User: The target is the DUF4097 domain-containing protein from Actinoalloteichus hoggarensis.

Target sequence: MTVRASDRPGITVTLSPMSPGDEVAAGLIYRADARWDGGVVRISVPRPTGGGVVTGMTVINGRIVGAQMANGHVFGGAVSVLVEVPTGTAISVTTESADVRTLGTVSEAWVWTVSGDVAVDTVSSLVAQTVSGDVRSSVGPTLVDRARVKTTSGDVDLRASGPASVSTVSGDVRLHGTGPSADLTARTVSGDITISADPSARIAPIARTVSGRVRTPAVQGRGW

Starting minibinder: MRRRTVELRKADGTVLEVELEEDDGVYYVRTPDGRLYAVFPFDDDPRRLRIRLDGDTWELTLD

Modelled complex:
């Protein structure tokens, strides 16, 4: 699932086969549904083997509505979901197995998934939780101003311009501070933690693991 | 309701002919290369449809 923010007046959901020529996916698209219900967009894609429902929701500008995407993932018949929103929209997304990617500027993002990966572009506030997916930000000039991330079995790789708190049980954590000052907290049980910063950044790193290595700056980015 | 050929227009004036079928507020778009898109618009503007195809934004003015 991709959420793309751009200069536009409203919301559009577009479904297409993940692979061109996938006739199973094409058949599912004709049976799929997306509807607006009380400020919530719900997306349903049938499973190729029957019984599955995929549901998604989007939060619109300054108004928070819950969004859920139920797992309809099976091999073959994969459907791509694109949700287009105005720049600066606040979003809330729940999936089971669908990956969640944001492109463009989103103000707030709440993302819950079971096994999907989460990838964000420019976000003022990120709250992400997954069981077995990875969470990452883009490596470009993107900004995550504030982040809270939890996973059970996944890696986290974030670039943050402000405070970030990351925990996992089985995974590595990479946090990079780009802002002038940031409290960066990383915890894992089984994995390595790397906290780094731009040369001009002042960070206050807290890193704890039970089984793994911790790497933080020797100098706390005090700008001397 | 019926399948018809329409022109989609990009901001640079490029035109793409597609097959369009409308069913209960859903727009099924088939491009010349045979790709299928189902488009669900949730806009207030009933006369303009904006569709993202292959990374480009296309417009259609509806009757």
């Amino acid at each position: 699932m991709t959420v793309r923010a751009s200069d536009r007046p409203g919301i559009t959901v577009t479904l297409s086969p993940m692979s061109p020529g996938d006739e199973v996916a094409a058949g599912l698209i004709y049976r799929a549904d997306a509807r607006w219900d009380g400020g919530v967009v719900r997306i349903s894609v049938p499973r190729p083997t029957g019984g599955g429902v995929v549901t998604g929701m989007t939060v619109i500008n300054g108004r928070i509505v819950g969004a859920q995407m139920a797992n309809g993932h099976v091999f073959g018949g994969a459907v791509s979901v694109l949700v287009e929103v105005p720049t600066g929209t606040a979003i809330s997304v729940t999936t089971e197995s669908a990956d969640v990617r944001t492109l463009g500027t989103v103000s707030e993002a709440w993302v819950w998934t079971v096994s999907g990966d989460v990838a964000v572009d420019t976000v003022s506030s990120l709250v992400a939780q997954t069981v077995s997916g990875d969470v990452r930000s883009s490596v470009g000039p993107t900004l995550v101003d504030r982040a809270r991330v939890k996973t059970t079995s996944g890696d986290v790789d974030l670039r943050a311009s402000g405070p970030a708190s990351v925990s996992t049980v089985s995974g590595d954590v990479r946090l990079h501070g780009t802002g002038p000052s940031a409290d960066l907290t990383a915890r894992t049980v089984s994995g390595d933690i790397t906290i780094s910063a731009d040369p001009s950044a002042r960070i206050a790193p807290i890193a704890r693991t039970v089984s793994g290595r911790v790497r933080t700056p020797a100098v706390q980015g005090r700008g001397w | 309701m019926r399948r018809r050929t329409v022109e989609l227009r990009k901001a640079d004036g490029t035109v793409l002919e597609v097959e369009l079928e409308e069913d209960d507020g859903v727009y099924y778009v088939r491009t010349p290369d045979g790709r299928l898109y189902a488009v669900f618009p949730f806009d207030d503007d009933p006369r303009r449809l904006r569709i993202r195809l292959d990374g480009d934004t296309w417009e259609l003015t509806l009757d």

All structures and binding effects here are computed, not measured. Is R50E/R52L an upgrade over the starting design?

Expert: No, it's predicted to be a large downgrade, with no reliable binding pose. Both positions lie on the binder's fifth strand. Arg50 originally grazes the target's Asp7, Arg8, Pro9 and Thr12, while Arg52 rests against its Arg4, Leu82 and Glu84, despite sharing Arg4's charge. Removing two positive charges near acidic residues may hurt, but neither mutation can be blamed individually.

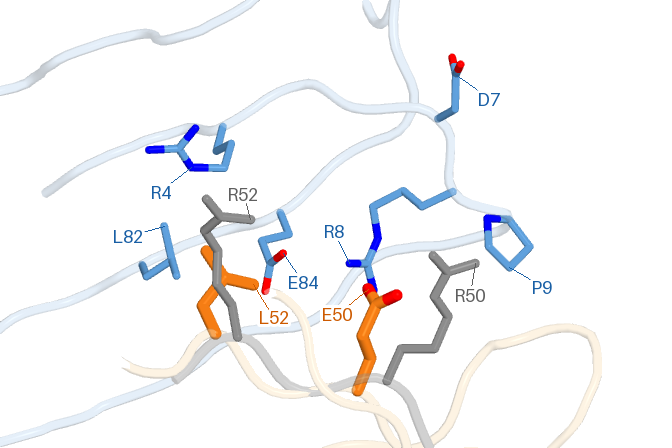
R50E/R52L overlaid on the earlier pose near target Arg4, Arg8, Leu82 and Glu84, with old side chains gray, new ones orange and target residues blue. Here and below, any dashes link polar atoms that lie close in one sampled model; the text follows the consensus of the predictions, so the two can differ.

User: Is binding better after Y28L/Y37N, or not?

Expert: It's predicted to be far worse, and the binder finds no convincing placement. Tyr28, on its third strand, lies against the target's Tyr30, and Tyr37, on its fourth, covers the target's Thr14 and Ser16. Smaller side chains probably cannot replace both broad rings at once.

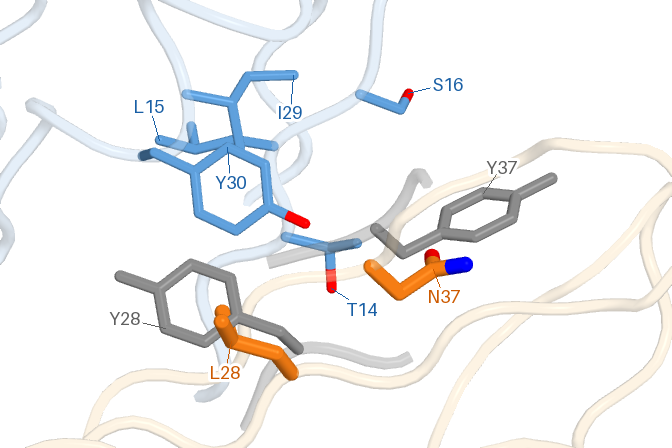
Y28L/Y37N overlaid on the earlier pose beside target Thr14, Ser16 and Tyr30.

User: Y28R: keep or toss?

Expert: Toss; predicted binding worsens. Arg28 still touches the target's Tyr30 and adds a hydrogen bond to its backbone, but contacts with the target's Thr14 and Val41 disappear elsewhere. An aromatic ring seems a better partner for Tyr30 than a flexible, charged chain.

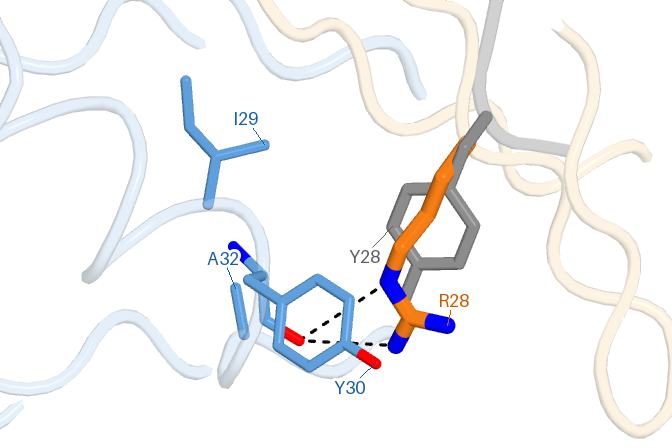
Y28R beside target Ile29, Tyr30 and Ala32.

User: Evaluate the effect of Y37H on affinity.

Expert: There's no discernible effect on predicted affinity, so the starting design stays. His37 trades tyrosine's packing on the target's Thr14 and Ser16 for a hydrogen bond to Ser16, apparently an even exchange.

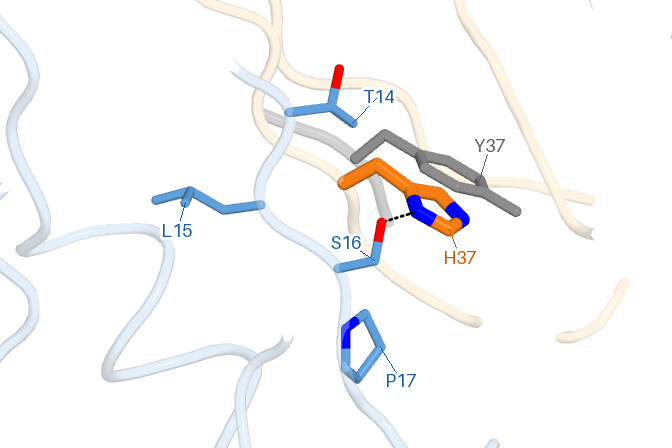
Y37H beside target Thr14, Ser16 and Pro17.

User: What's the binding outcome of R35S/F42L?

Expert: A predicted improvement, making this the best design so far. On the binder's fourth strand, Arg35 leans on the target's Pro20, whereas little Ser35 hydrogen-bonds to the backbone of Gly21 in that loop. Leu42 keeps phenylalanine's backbone bond to the target's Ile11 and most of its packing, though not against Ile11. The binder's Asp44 also gains a salt bridge to the target's Arg8. The two mutations' contributions can't be separated.

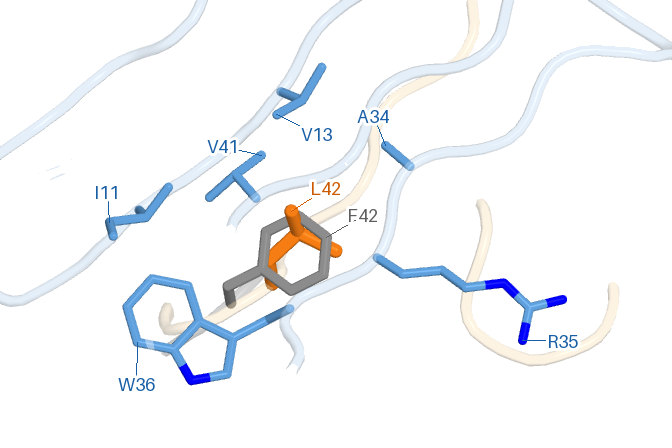
F42L among target Ile11, Val13, Ala34, Arg35, Trp36 and Val41.

User: Is Y37H/P41K a gain-of-affinity change?

Expert: No, it reduces predicted affinity, and the binder adopts a different pose. His37 touches the target's Thr14 instead of Ser16 and Pro17, where tyrosine sits. Pro41, also on the fourth strand, skims the target's Ile11 and Thr12, but Lys41 finds no lasting partner. Both mutations are dropped.

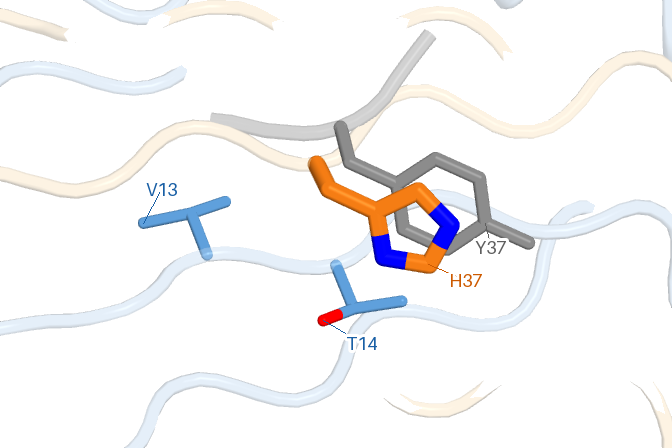
Y37H near target Val13 and Thr14, with the old binder overlaid on the new pose.

User: Is D44E an upgrade over the best design so far?

Expert: No, it's a sideways move in the predictions, so Asp44 stays. The longer acid in this binder loop retains the salt bridge to the target's Arg8 and the hydrogen bond to Thr12, losing only packing on Gly10. Either acid seems able to reach Arg8.

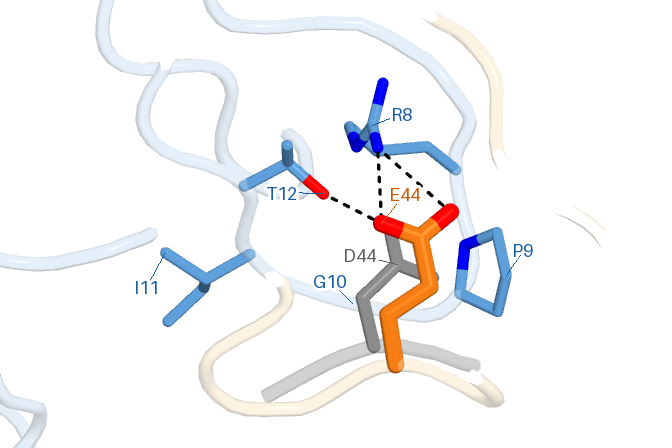
D44E beside target Arg8, Gly10 and Thr12.

User: Is binding better after V39A, or not?

Expert: It's predicted to be worse. The binder's Val39 only brushes the target's Thr12, Val13 and Thr14, and alanine still brushes the last two. Those contacts explain little. Valine favors beta structure, so it may help hold the fourth strand in shape for pairing with the target.

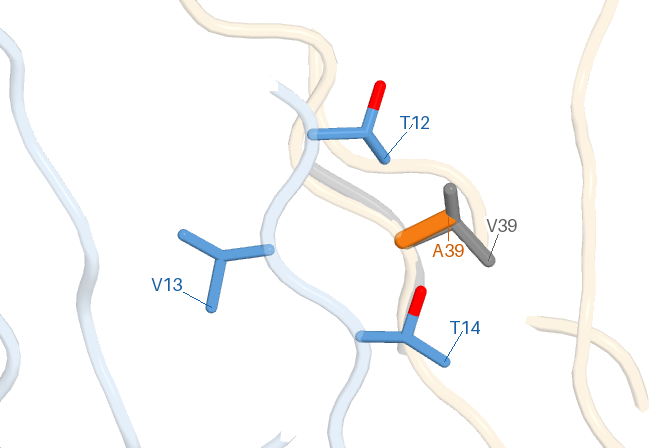
V39A opposite target Thr12, Val13 and Thr14.

User: R30H: keep or toss?

Expert: Either; predicted binding is unaffected, and Arg30 remains. This third-strand arginine has no persistent target contact in the best design so far. With the mutation, the binder's His30 and Glu21 both hydrogen-bond to the target's Tyr30, without evident benefit.

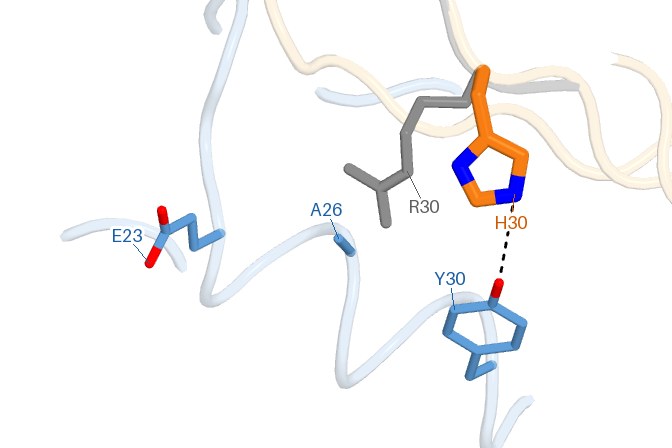
R30H near target Glu23, Ala26 and Tyr30.

User: Evaluate the effect of V39L/D44Y on affinity.

Expert: Predicted affinity decreases sharply, and no dependable pose emerges. Tyrosine cannot reproduce Asp44's salt bridge to the target's Arg8, and leucine lacks the beta branching that may make Val39 a good strand residue. Either or both could be responsible.

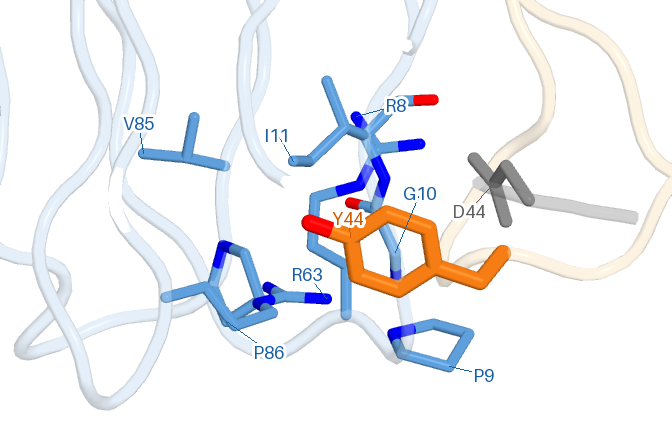
D44Y overlaid on the earlier pose near target Arg8, Gly10 and Ile11.

User: What's the binding outcome of P41D/L42K?

Expert: No meaningful shift is predicted, so neither mutation is kept. Asp41 touches the target's Gly10, while Lys42 gives up leucine's backbone bond to Ile11 and its packing around Val13 and Trp36. The contacts don't explain why this costs nothing, though the binder sits differently, so the tie doesn't show that lysine suits the original site.

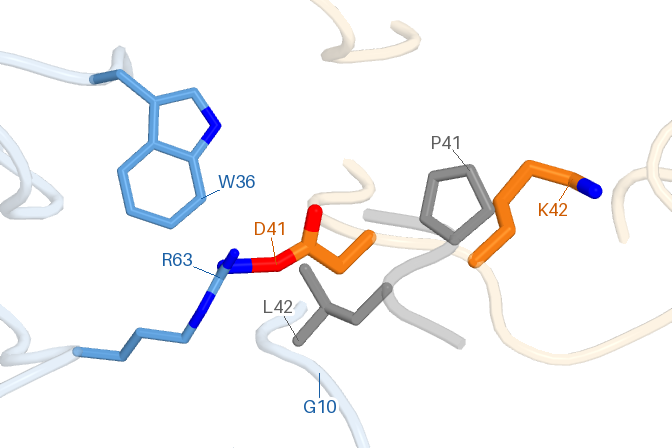
P41D/L42K near target Gly10, Trp36 and Arg63, with the old binder overlaid on the new pose.

User: Is P41K a gain-of-affinity substitution?

Expert: Yes, predicted affinity improves, and this becomes the best design so far. Like proline, Lys41 only skims the target's Ile11 and Thr12, so the benefit is probably indirect. Replacing proline restores a backbone NH and may relax the strand. Nearby, the binder's Leu42 now packs against Ile11, though it loses Ala34, and its Arg50 meets the target's Arg8.

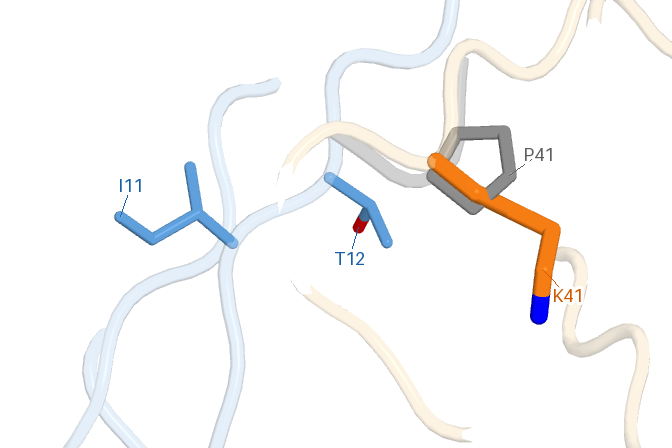
P41K beside target Ile11 and Thr12.

User: Is Y37H/L42F an upgrade over the best design so far?

Expert: Yes, it's a predicted upgrade, and both mutations carry forward. His37 packs on and hydrogen-bonds to the target's Ser16, giving up tyrosine's contact with Pro17, which the binder's Ser35 picks up. Phe42 keeps the backbone bond to the target's Ile11 and packing on Ile11, Arg35 and Trp36, exchanging Val41 for Ala34.

This design differs from the unsuccessful Y37H/P41K variant only at position 42, so phenylalanine makes the difference in that setting. Its larger ring may anchor the strand more firmly.

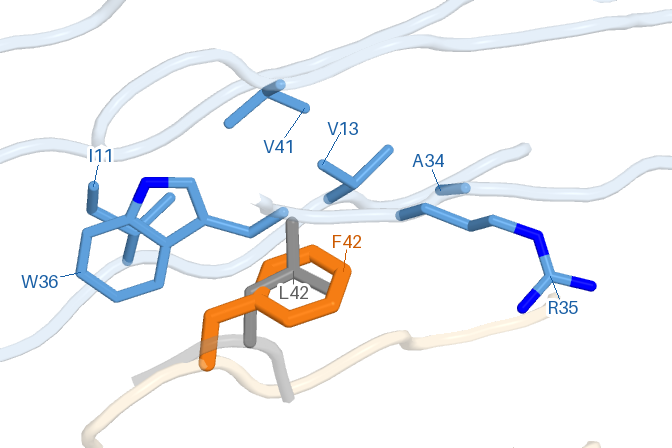
L42F among target Ile11, Ala34, Arg35, Trp36 and Val41.

User: Is binding better after L53I, or not?

Expert: Not better; it's predicted to be unchanged, and Leu53 stays. Neither side chain at this fifth-strand position has a sustained contact with the target. New contacts between the binder's Asp44 and the target's Gly10 bring no apparent gain.

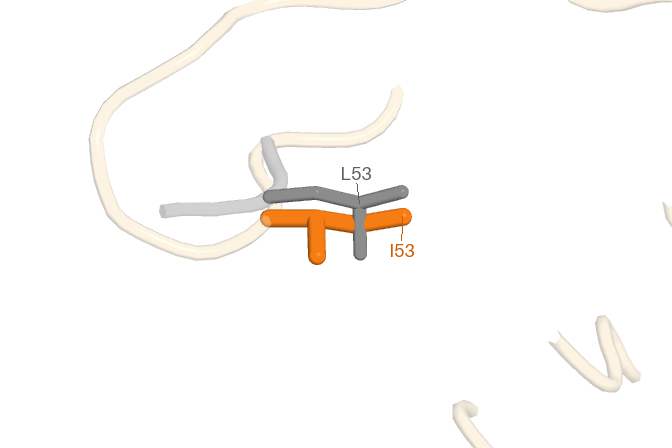
L53I, with no target residue close enough to be drawn.

User: V26L/D44E: keep or toss?

Expert: Toss; predicted binding worsens. Glu44 keeps the salt bridge to the target's Arg8 and adds contacts with Gly10, Ile11 and Thr12, so lost contacts don't explain it. Position 26, on the binder's third strand, stays clear of the target with either residue. Since D44E was neutral earlier, Leu26 may disturb the binder's own sheet, but this round doesn't isolate it.

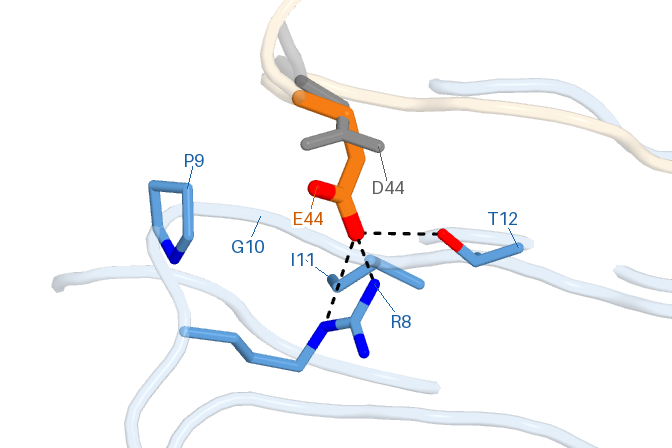
D44E beside target Arg8, Gly10, Ile11 and Thr12.

User: Which design is best overall, and what does this target want?

Expert: The best carries R35S/Y37H/P41K, with position 42 back to phenylalanine. It has a confidently modelled interface and is predicted to bind far better than the start.

Final sequence: MRRRTVELRKADGTVLEVELEEDDGVYYVRTPDGSLHAVFKFDDDPRRLRIRLDGDTWELTLD

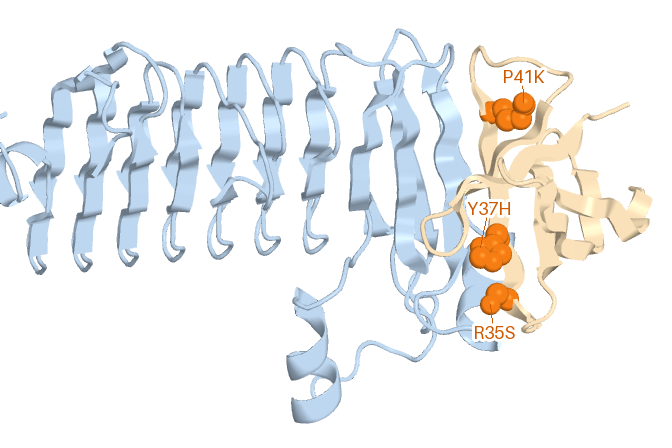
The final complex, with the target pale blue, the binder pale orange and side chains that differ from the start as orange spheres.

The predictions favor a binder strand that pairs with the target's, with the backbones of Ala38, Phe40 and Phe42 bonding to the target's Leu15, Val13 and Ile11. Large hydrophobic side chains reinforce it: Phe40 against the target's Val13, Leu15 and Ala34, Phe42 against Ile11 and Trp36, and Leu36 against the helix bearing Ala26, Ile29 and Tyr30. Positions 36, 38 and 40 were never varied, so their roles rest on modelled contacts.

Around that core, the predictions favor an aromatic ring at binder position 28 for the target's Tyr30, valine at 39, lysine over proline at 41, and an acid at 44 for the target's Arg8. Polar Ser35 and His37 suit the target's Gly21 and Ser16, although histidine does best alongside Phe42 and neither is shown to help alone.

They argue against arginine at 28, alanine at 39, and the paired changes that remove both tyrosines at 28 and 37, both arginines at 50 and 52, or Val39 together with Asp44. An extra hydrogen bond alone is no assurance of better predicted binding.